# Mutating a minibinder against nitrogen regulatory protein P-II 1

Target, nitrogen regulatory protein P-II 1 from Pseudomonadota: MKEIKAIIQPKRLERIRDAFRNLPGFPGMTILKVQGCSGHQGLERHNSLRAELTEFSDKVRLEIVTPDEHVTEIVKLIHQHAYSGKQGDGLLWVTEVGEVHRLSLPPN

Starting minibinder, 81 residues: HLTLKEKGRLFAERLIEMVEEAGEAGIIKPYEPKDFFYTPGIGEATVLFEDEDGNEVVVRQRVDDFDKADYHIRKIIKQLQ

Predicted structure:
Amino acid sequence: MKEIKAIIQPKRLERIRDAFRNLPGFPGMTILKVQGCSGHQGLERHNSLRAELTEFSDKVRLEIVTPDEHVTEIVKLIHQHAYSGKQGDGLLWVTEVGEVHRLSLPPN
Amino acid sequence: HLTLKEKGRLFAERLIEMVEEAGEAGIIKPYEPKDFFYTPGIGEATVLFEDEDGNEVVVRQRVDDFDKADYHIRKIIKQLQ
């Protein structure tokens, strides 16, 4: 099991939700409020984080716990819908998850 | 009274300073912080660093109080060692 974490622009959230609605077996996601900034500006411009501090803004964080075999597909889907090639498209990283228990299953 | 965003921005400024100083002192290899994000609901700072070769590392650090910036940033620097 892995956890996929992504920080995206708020305006991208609805299109990502729509894409996941059509994904068979999608395990669901947690949405968190974030604030911050990025020094990344796509391929054509390079700024430092220091230069971008005045653009400190609200973001959205997604967290998705998923079987390993679905990670590549979910990462690609998030990337496709978050991408604009402009500054502040976001950041995605993946972490290992140990035991996972579905609380909808009987406790015994 | 500073807002959470204003405190976060000051924290990020101090982070940039202390990481640069630590690299110059040889405590860590030279890293450039590229992204800074804070998730208030879980008290977590997420920082993307890039080394001189362009390799990227994500550091996650619990930050309970932006007014204790040096304390929390020293923990971030320790993760880069």

In the starting model, the binder's first strand pairs with the target's backbone at Q35, C37 and G39. Side chains from the binder's sheet meet target I7, L32, V34, R61, L91 and W93, while its first helix lies against target L49, R50, L53 and F56.

All structures and binding changes here come from computational prediction, with nothing measured at the bench. Each mutant is built on and compared with the current lead, the best design so far.

## The first strand and the neighboring sheet

E32→Y changes a glutamate on the binder's first strand that only grazes target S48. The variant is predicted to leave the binder better able to bind the target. The tyrosine rests against target R45 and H46. Target R45 also gains a salt bridge with binder E50 and hydrogen bonds to the backbone of binder D51 and E52. The ring probably offers the arginine a broad surface and helps hold it near these partners. E32→Y is carried forward.

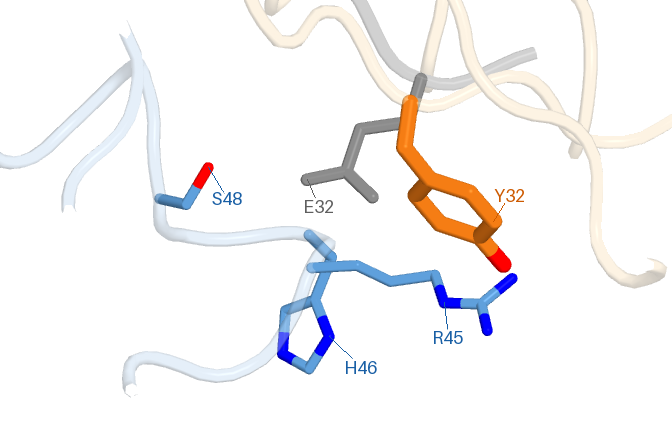
E32→Y, with the old side chain in gray, the new one in orange, and target R45, H46 and S48 in blue. Each close-up shows one of several predicted models, with close polar atoms joined by dashes; the text counts only contacts that most of the models share.

Binder D35 sits against target S38 and hydrogen-bonds to it. In the model, D35→L within this strand disfavors binding. Leucine still touches S38 and reaches target L91, but the hydrogen bond is gone and binder F37 loses its own contact with L91. The mutant seems to give up a polar interaction for packing that a neighbor already supplied. D35 stays.

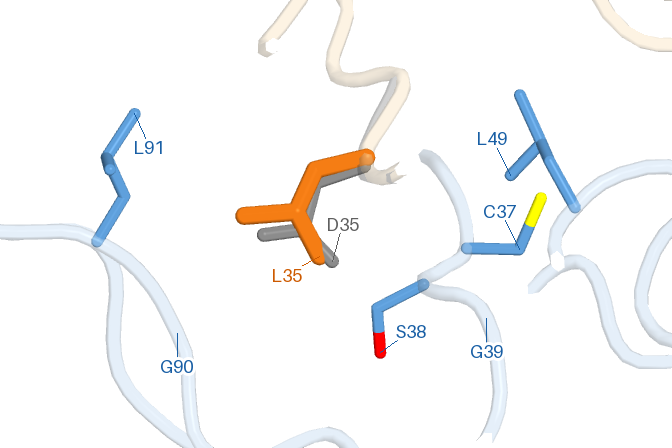
D35→L, shown with target residues including S38, L49 and L91.

Binder K34 pairs with target G39, backbone to backbone. After K34→M, the binder is expected to bind as before. Methionine keeps the pairing and adds contact with target R45, to no evident benefit. The useful interaction here probably belongs to the main chain. The current lead keeps K34.

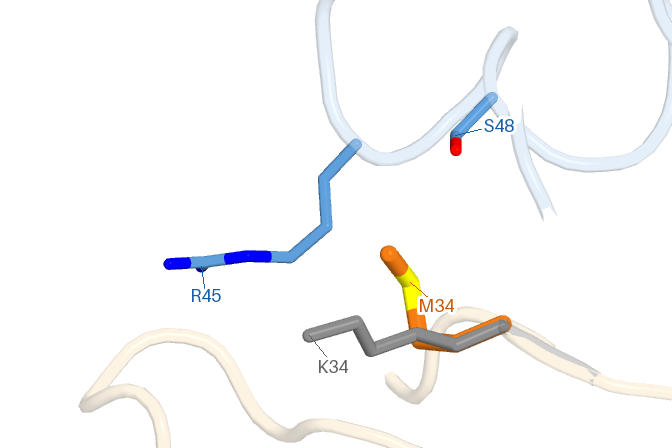
K34→M beside target R45 and S48.

T46→V, on the binder's second strand, replaces a threonine that lies against target W93. The variant is no different from the current lead in predicted binding. Valine has nearly the same branched shape and also meets W93, which suggests that the hydroxyl contributes little. T46 is retained.

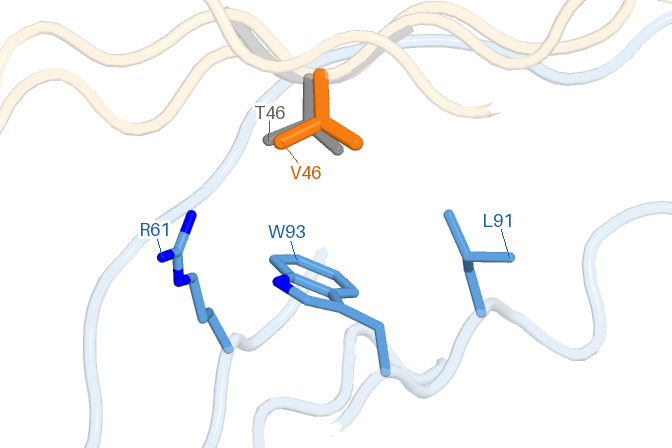
T46→V with target R61, L91 and W93.

## The helix and the sheet's edge

G8→L puts a side chain on the binder's first helix, where glycine makes only glancing contact with target Q35 and F56. With this mutation, computed binding rises. Leucine packs against both residues, and nearby contacts shift. Binder K5 gains a hydrogen bond to the backbone of target F56, binder A12 meets target L53, and binder P33 meets target L49. The backbone hydrogen bond from binder L4 to target Q35 is lost, as is the salt bridge from binder K5 to target D58.

Leucine plausibly fills a gap beside the aromatic ring, and it may also steady the helix, since glycine is a poor helix former. G8→L joins E32→Y in the current lead.

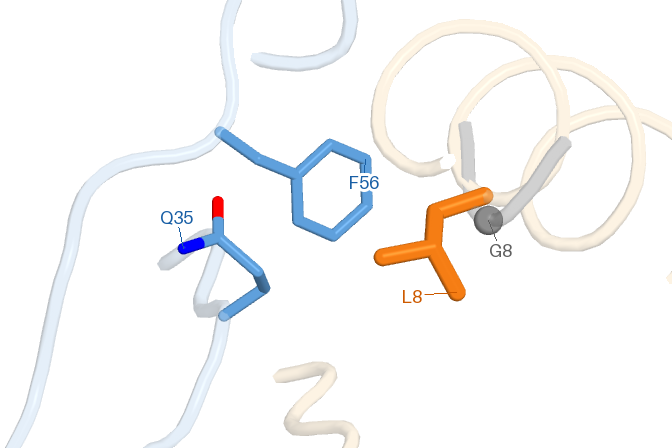
G8→L with target Q35 and F56.

Binder E44, on the second strand, forms a salt bridge with target R61. Once E44→D is made, the binder is predicted to grip the target far more loosely than the current lead does. Aspartate still makes the bridge, so the contacts do not explain the loss. One possibility is that the shorter side chain reaches the arginine only with poorer geometry. E44 stays.

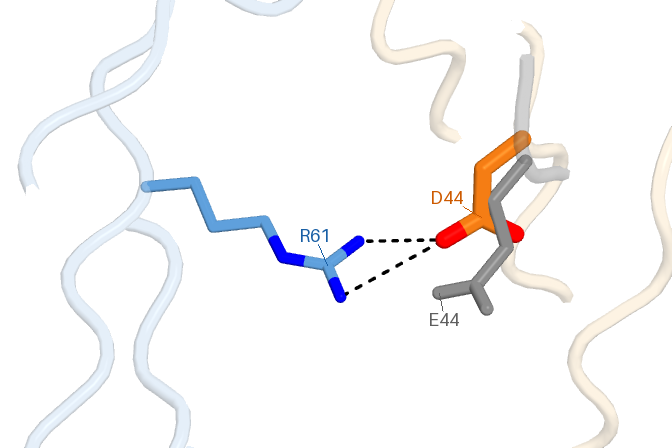
E44→D with target R61.

P40→M alters a binder loop residue that just brushes target K33 and V34. The variant is expected to leave the binder just as able to bind. Methionine lies against both residues and makes a backbone hydrogen bond with K33, in keeping with its having the amide hydrogen that proline lacks. A more flexible loop may offset these gains. The mutation is not kept.

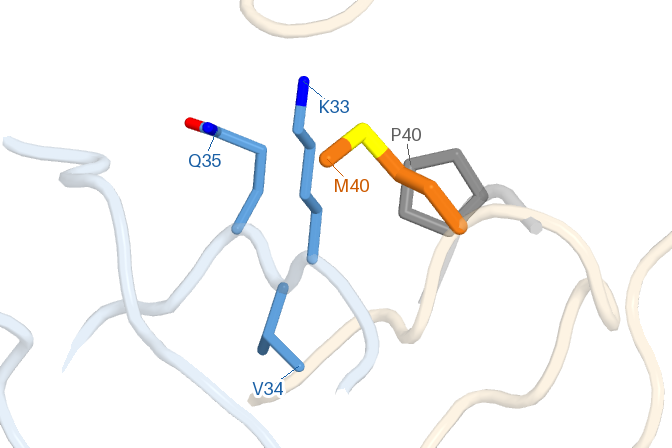
P40→M alongside target K33, V34 and Q35.

Binder Y38 pairs with the backbone of target Q35. Y38→F has a neutral influence on modelled binding. The main-chain hydrogen bond survives, and the tyrosine hydroxyl appears dispensable. The current lead keeps Y38.

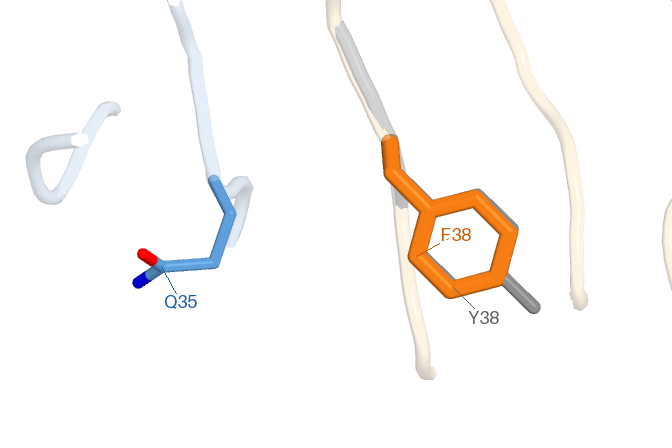
Y38→F with target Q35.

K34→V returns to the binder lysine whose backbone pairs with target G39. After this mutation, predicted binding remains much as it was. Valine preserves the pairing, as methionine does. Similar results from such different side chains support the idea that this position works through its backbone. K34 again stays.

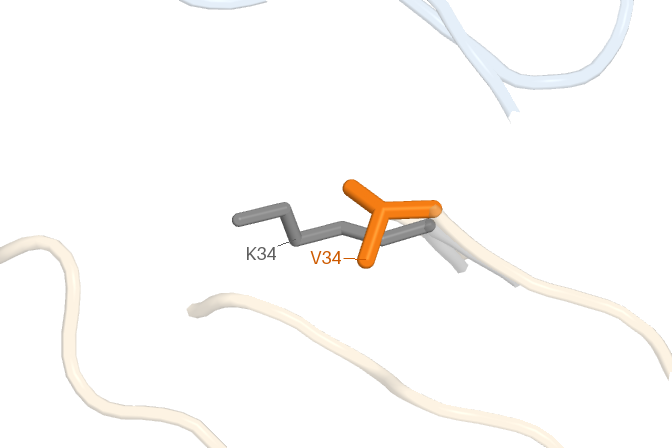
K34→V, with no target residue near enough to be drawn.

T39→N changes a residue on the binder's first strand that nestles against target L32, V34 and R61. The variant is predicted to be a far weaker binder than the current lead. The model cannot place it reliably on the target, so no new contacts can be read. Threonine's branched side chain favors strands and offers a methyl group to nonpolar neighbors, and asparagine may fall short on both counts. T39 is retained.

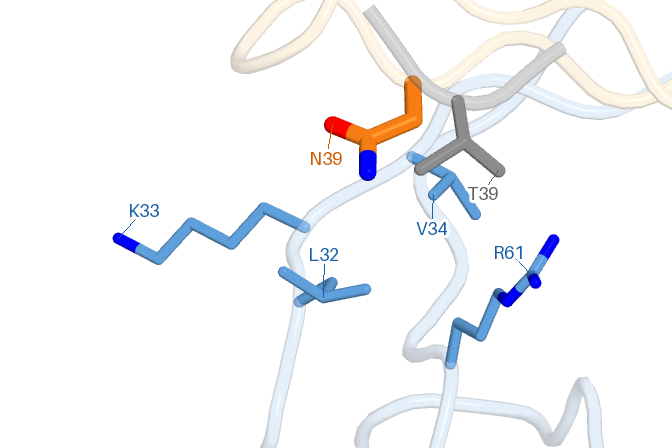
T39→N with target L32, K33, V34 and R61.

## The rim of the interface

Binder P30 lies in a loop and has no lasting contact with the target. Given P30→V, computed binding stays level. Valine finds no steady partner either, which probably explains the indifference. The current lead is unchanged.

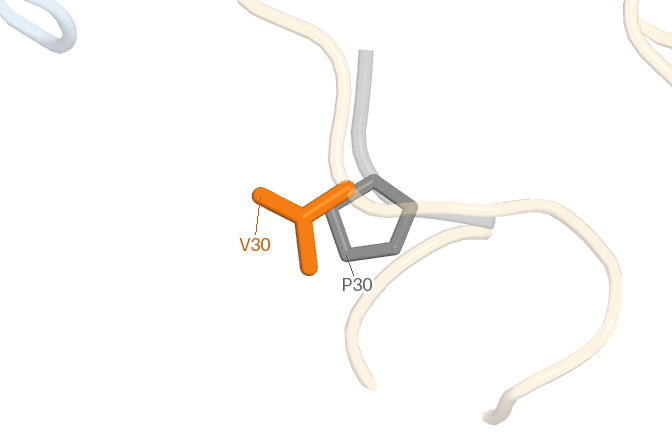
P30→V, with no target residue within drawing distance.

Binder D51, on the second strand, hydrogen-bonds through its backbone to target R45. With D51→E in place, the binder is expected to hold the target about as tightly as the current lead does. Glutamate only skims R45, and binder P33 loses contact with target L49. These interactions seem to be ones the interface can spare. D51 stays.

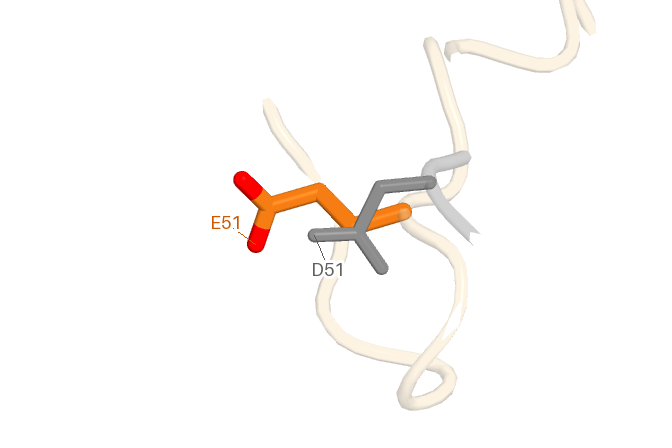
D51→E, with no target residue close enough to appear.

## The helix face and the paired strand

L8→M replaces the binder leucine that lies against target Q35 and F56. The variant is predicted to leave the binder less able to bind. Methionine touches the same residues, but binder K5 loses its hydrogen bond to the backbone of target F56. With both glycine and methionine trailing leucine, the space seems to need filling in a particular shape, perhaps best by a compact, branched side chain. L8 is kept.

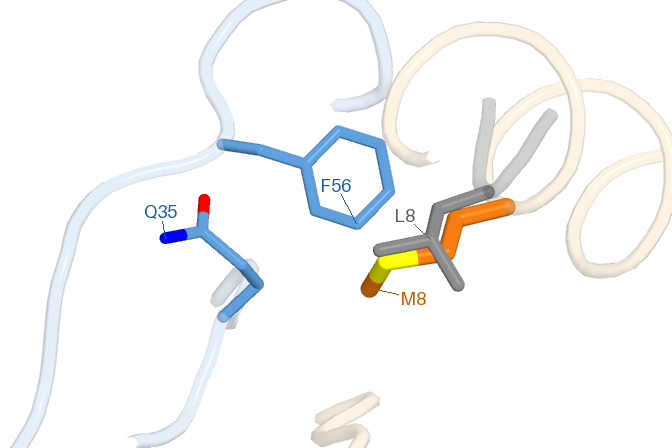
L8→M with target Q35 and F56.

Binder F37 covers a nonpolar patch made of target I7, V34, G36 and L91. F37→L at this patch disfavors binding in the model. Leucine reaches the same residues, while the hydrogen bond from binder K5 to target F56 is again lost. The smaller side chain may fill the patch less fully and let the binder settle differently, though the local contacts alone do not show this. F37 stays.

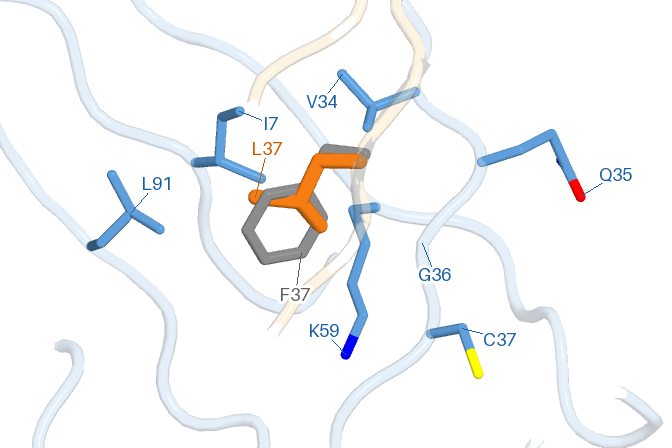
F37→L amid target residues including I7, V34, G36 and L91.

Binder F36 pairs its backbone with target C37 and sets its ring against target F56. After F36→Q, the binder is expected to bind much more loosely. No trustworthy bound arrangement emerges, so the glutamine's contacts are unknown. Glutamine could in principle make the same backbone bond, which points to the loss of aromatic packing as the likely cause. F36 is retained.

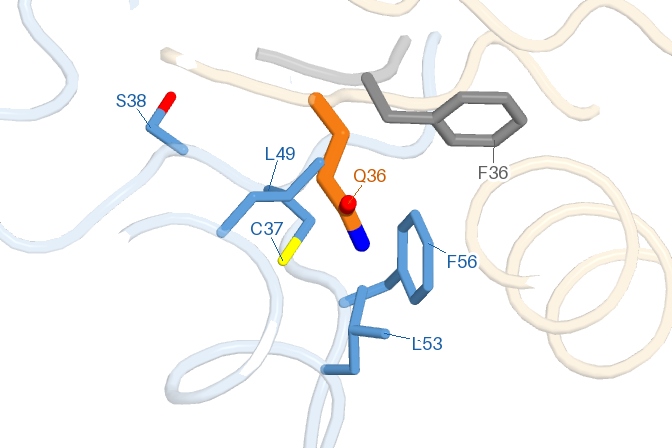
F36→Q laid onto the earlier design's pose, with target C37, S38, L49, L53 and F56.

D35→E lengthens the binder aspartate that touches and hydrogen-bonds to target S38. In predicted binding, this variant is on a par with the current lead. Glutamate keeps both interactions. Set beside the leucine result, this suggests that a hydrogen-bonding partner for S38 matters more than exact length. The mutation is not carried forward.

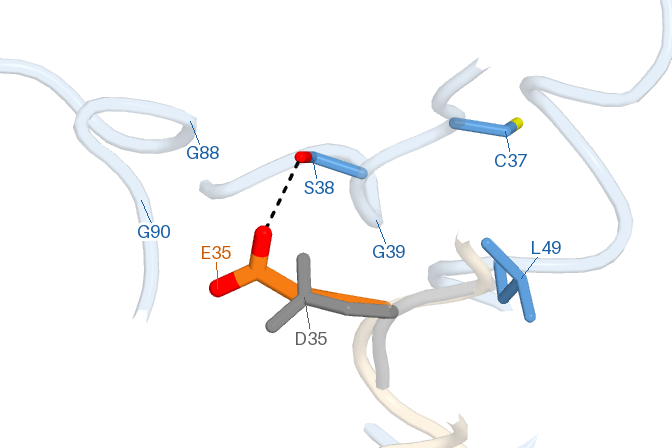
D35→E with target residues including C37, S38 and G39.

## The whole interface

The best design is G8→L/E32→Y. It is predicted to bind far better than the starting design, and its interface is modelled with confidence.

Final sequence: HLTLKEKLRLFAERLIEMVEEAGEAGIIKPYYPKDFFYTPGIGEATVLFEDEDGNEVVVRQRVDDFDKADYHIRKIIKQLQ

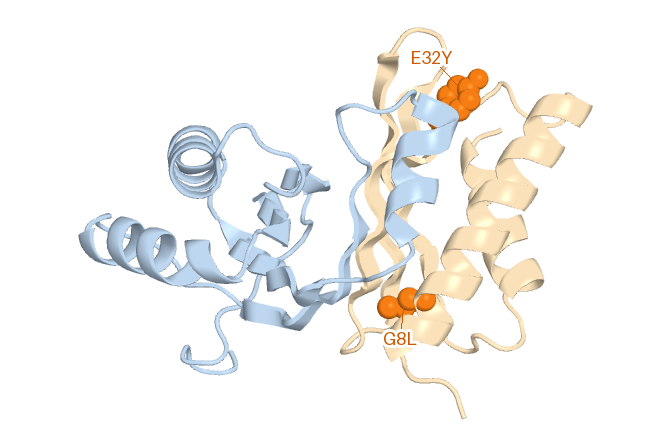
The final complex, with the target in pale blue, the binder in pale orange, and the changed binder side chains L8 and Y32 as orange spheres.

The predictions favor a binder that pairs a strand with target Q35, C37 and G39 and backs that pairing with well-fitted side chains. On that strand, they favor aromatic rings at binder positions 36 and 37, the first against target F56 and the second over target I7, V34 and L91. Threonine suits binder position 39, beside target L32, V34 and R61, and tyrosine suits binder position 32, against target R45 and H46. On the binder's helix, leucine at position 8 is preferred over glycine or methionine for meeting target Q35 and F56.

The polar sites differ in tolerance. Either acid serves at binder position 35, opposite target S38, whereas position 44 strongly prefers glutamate to aspartate opposite target R61. Binder positions 30, 34, 38, 40, 46 and 51 accept the substitutions tried without predicted gain, even where contacts are added. The helix contacts with target L49, R50 and L53 persist in the final model, but the binder residues making them are untested.

The predictions argue most strongly against glutamine at binder position 36, asparagine at 39 and aspartate at 44. They also disfavor trading the acid at 35 or the ring at 37 for leucine.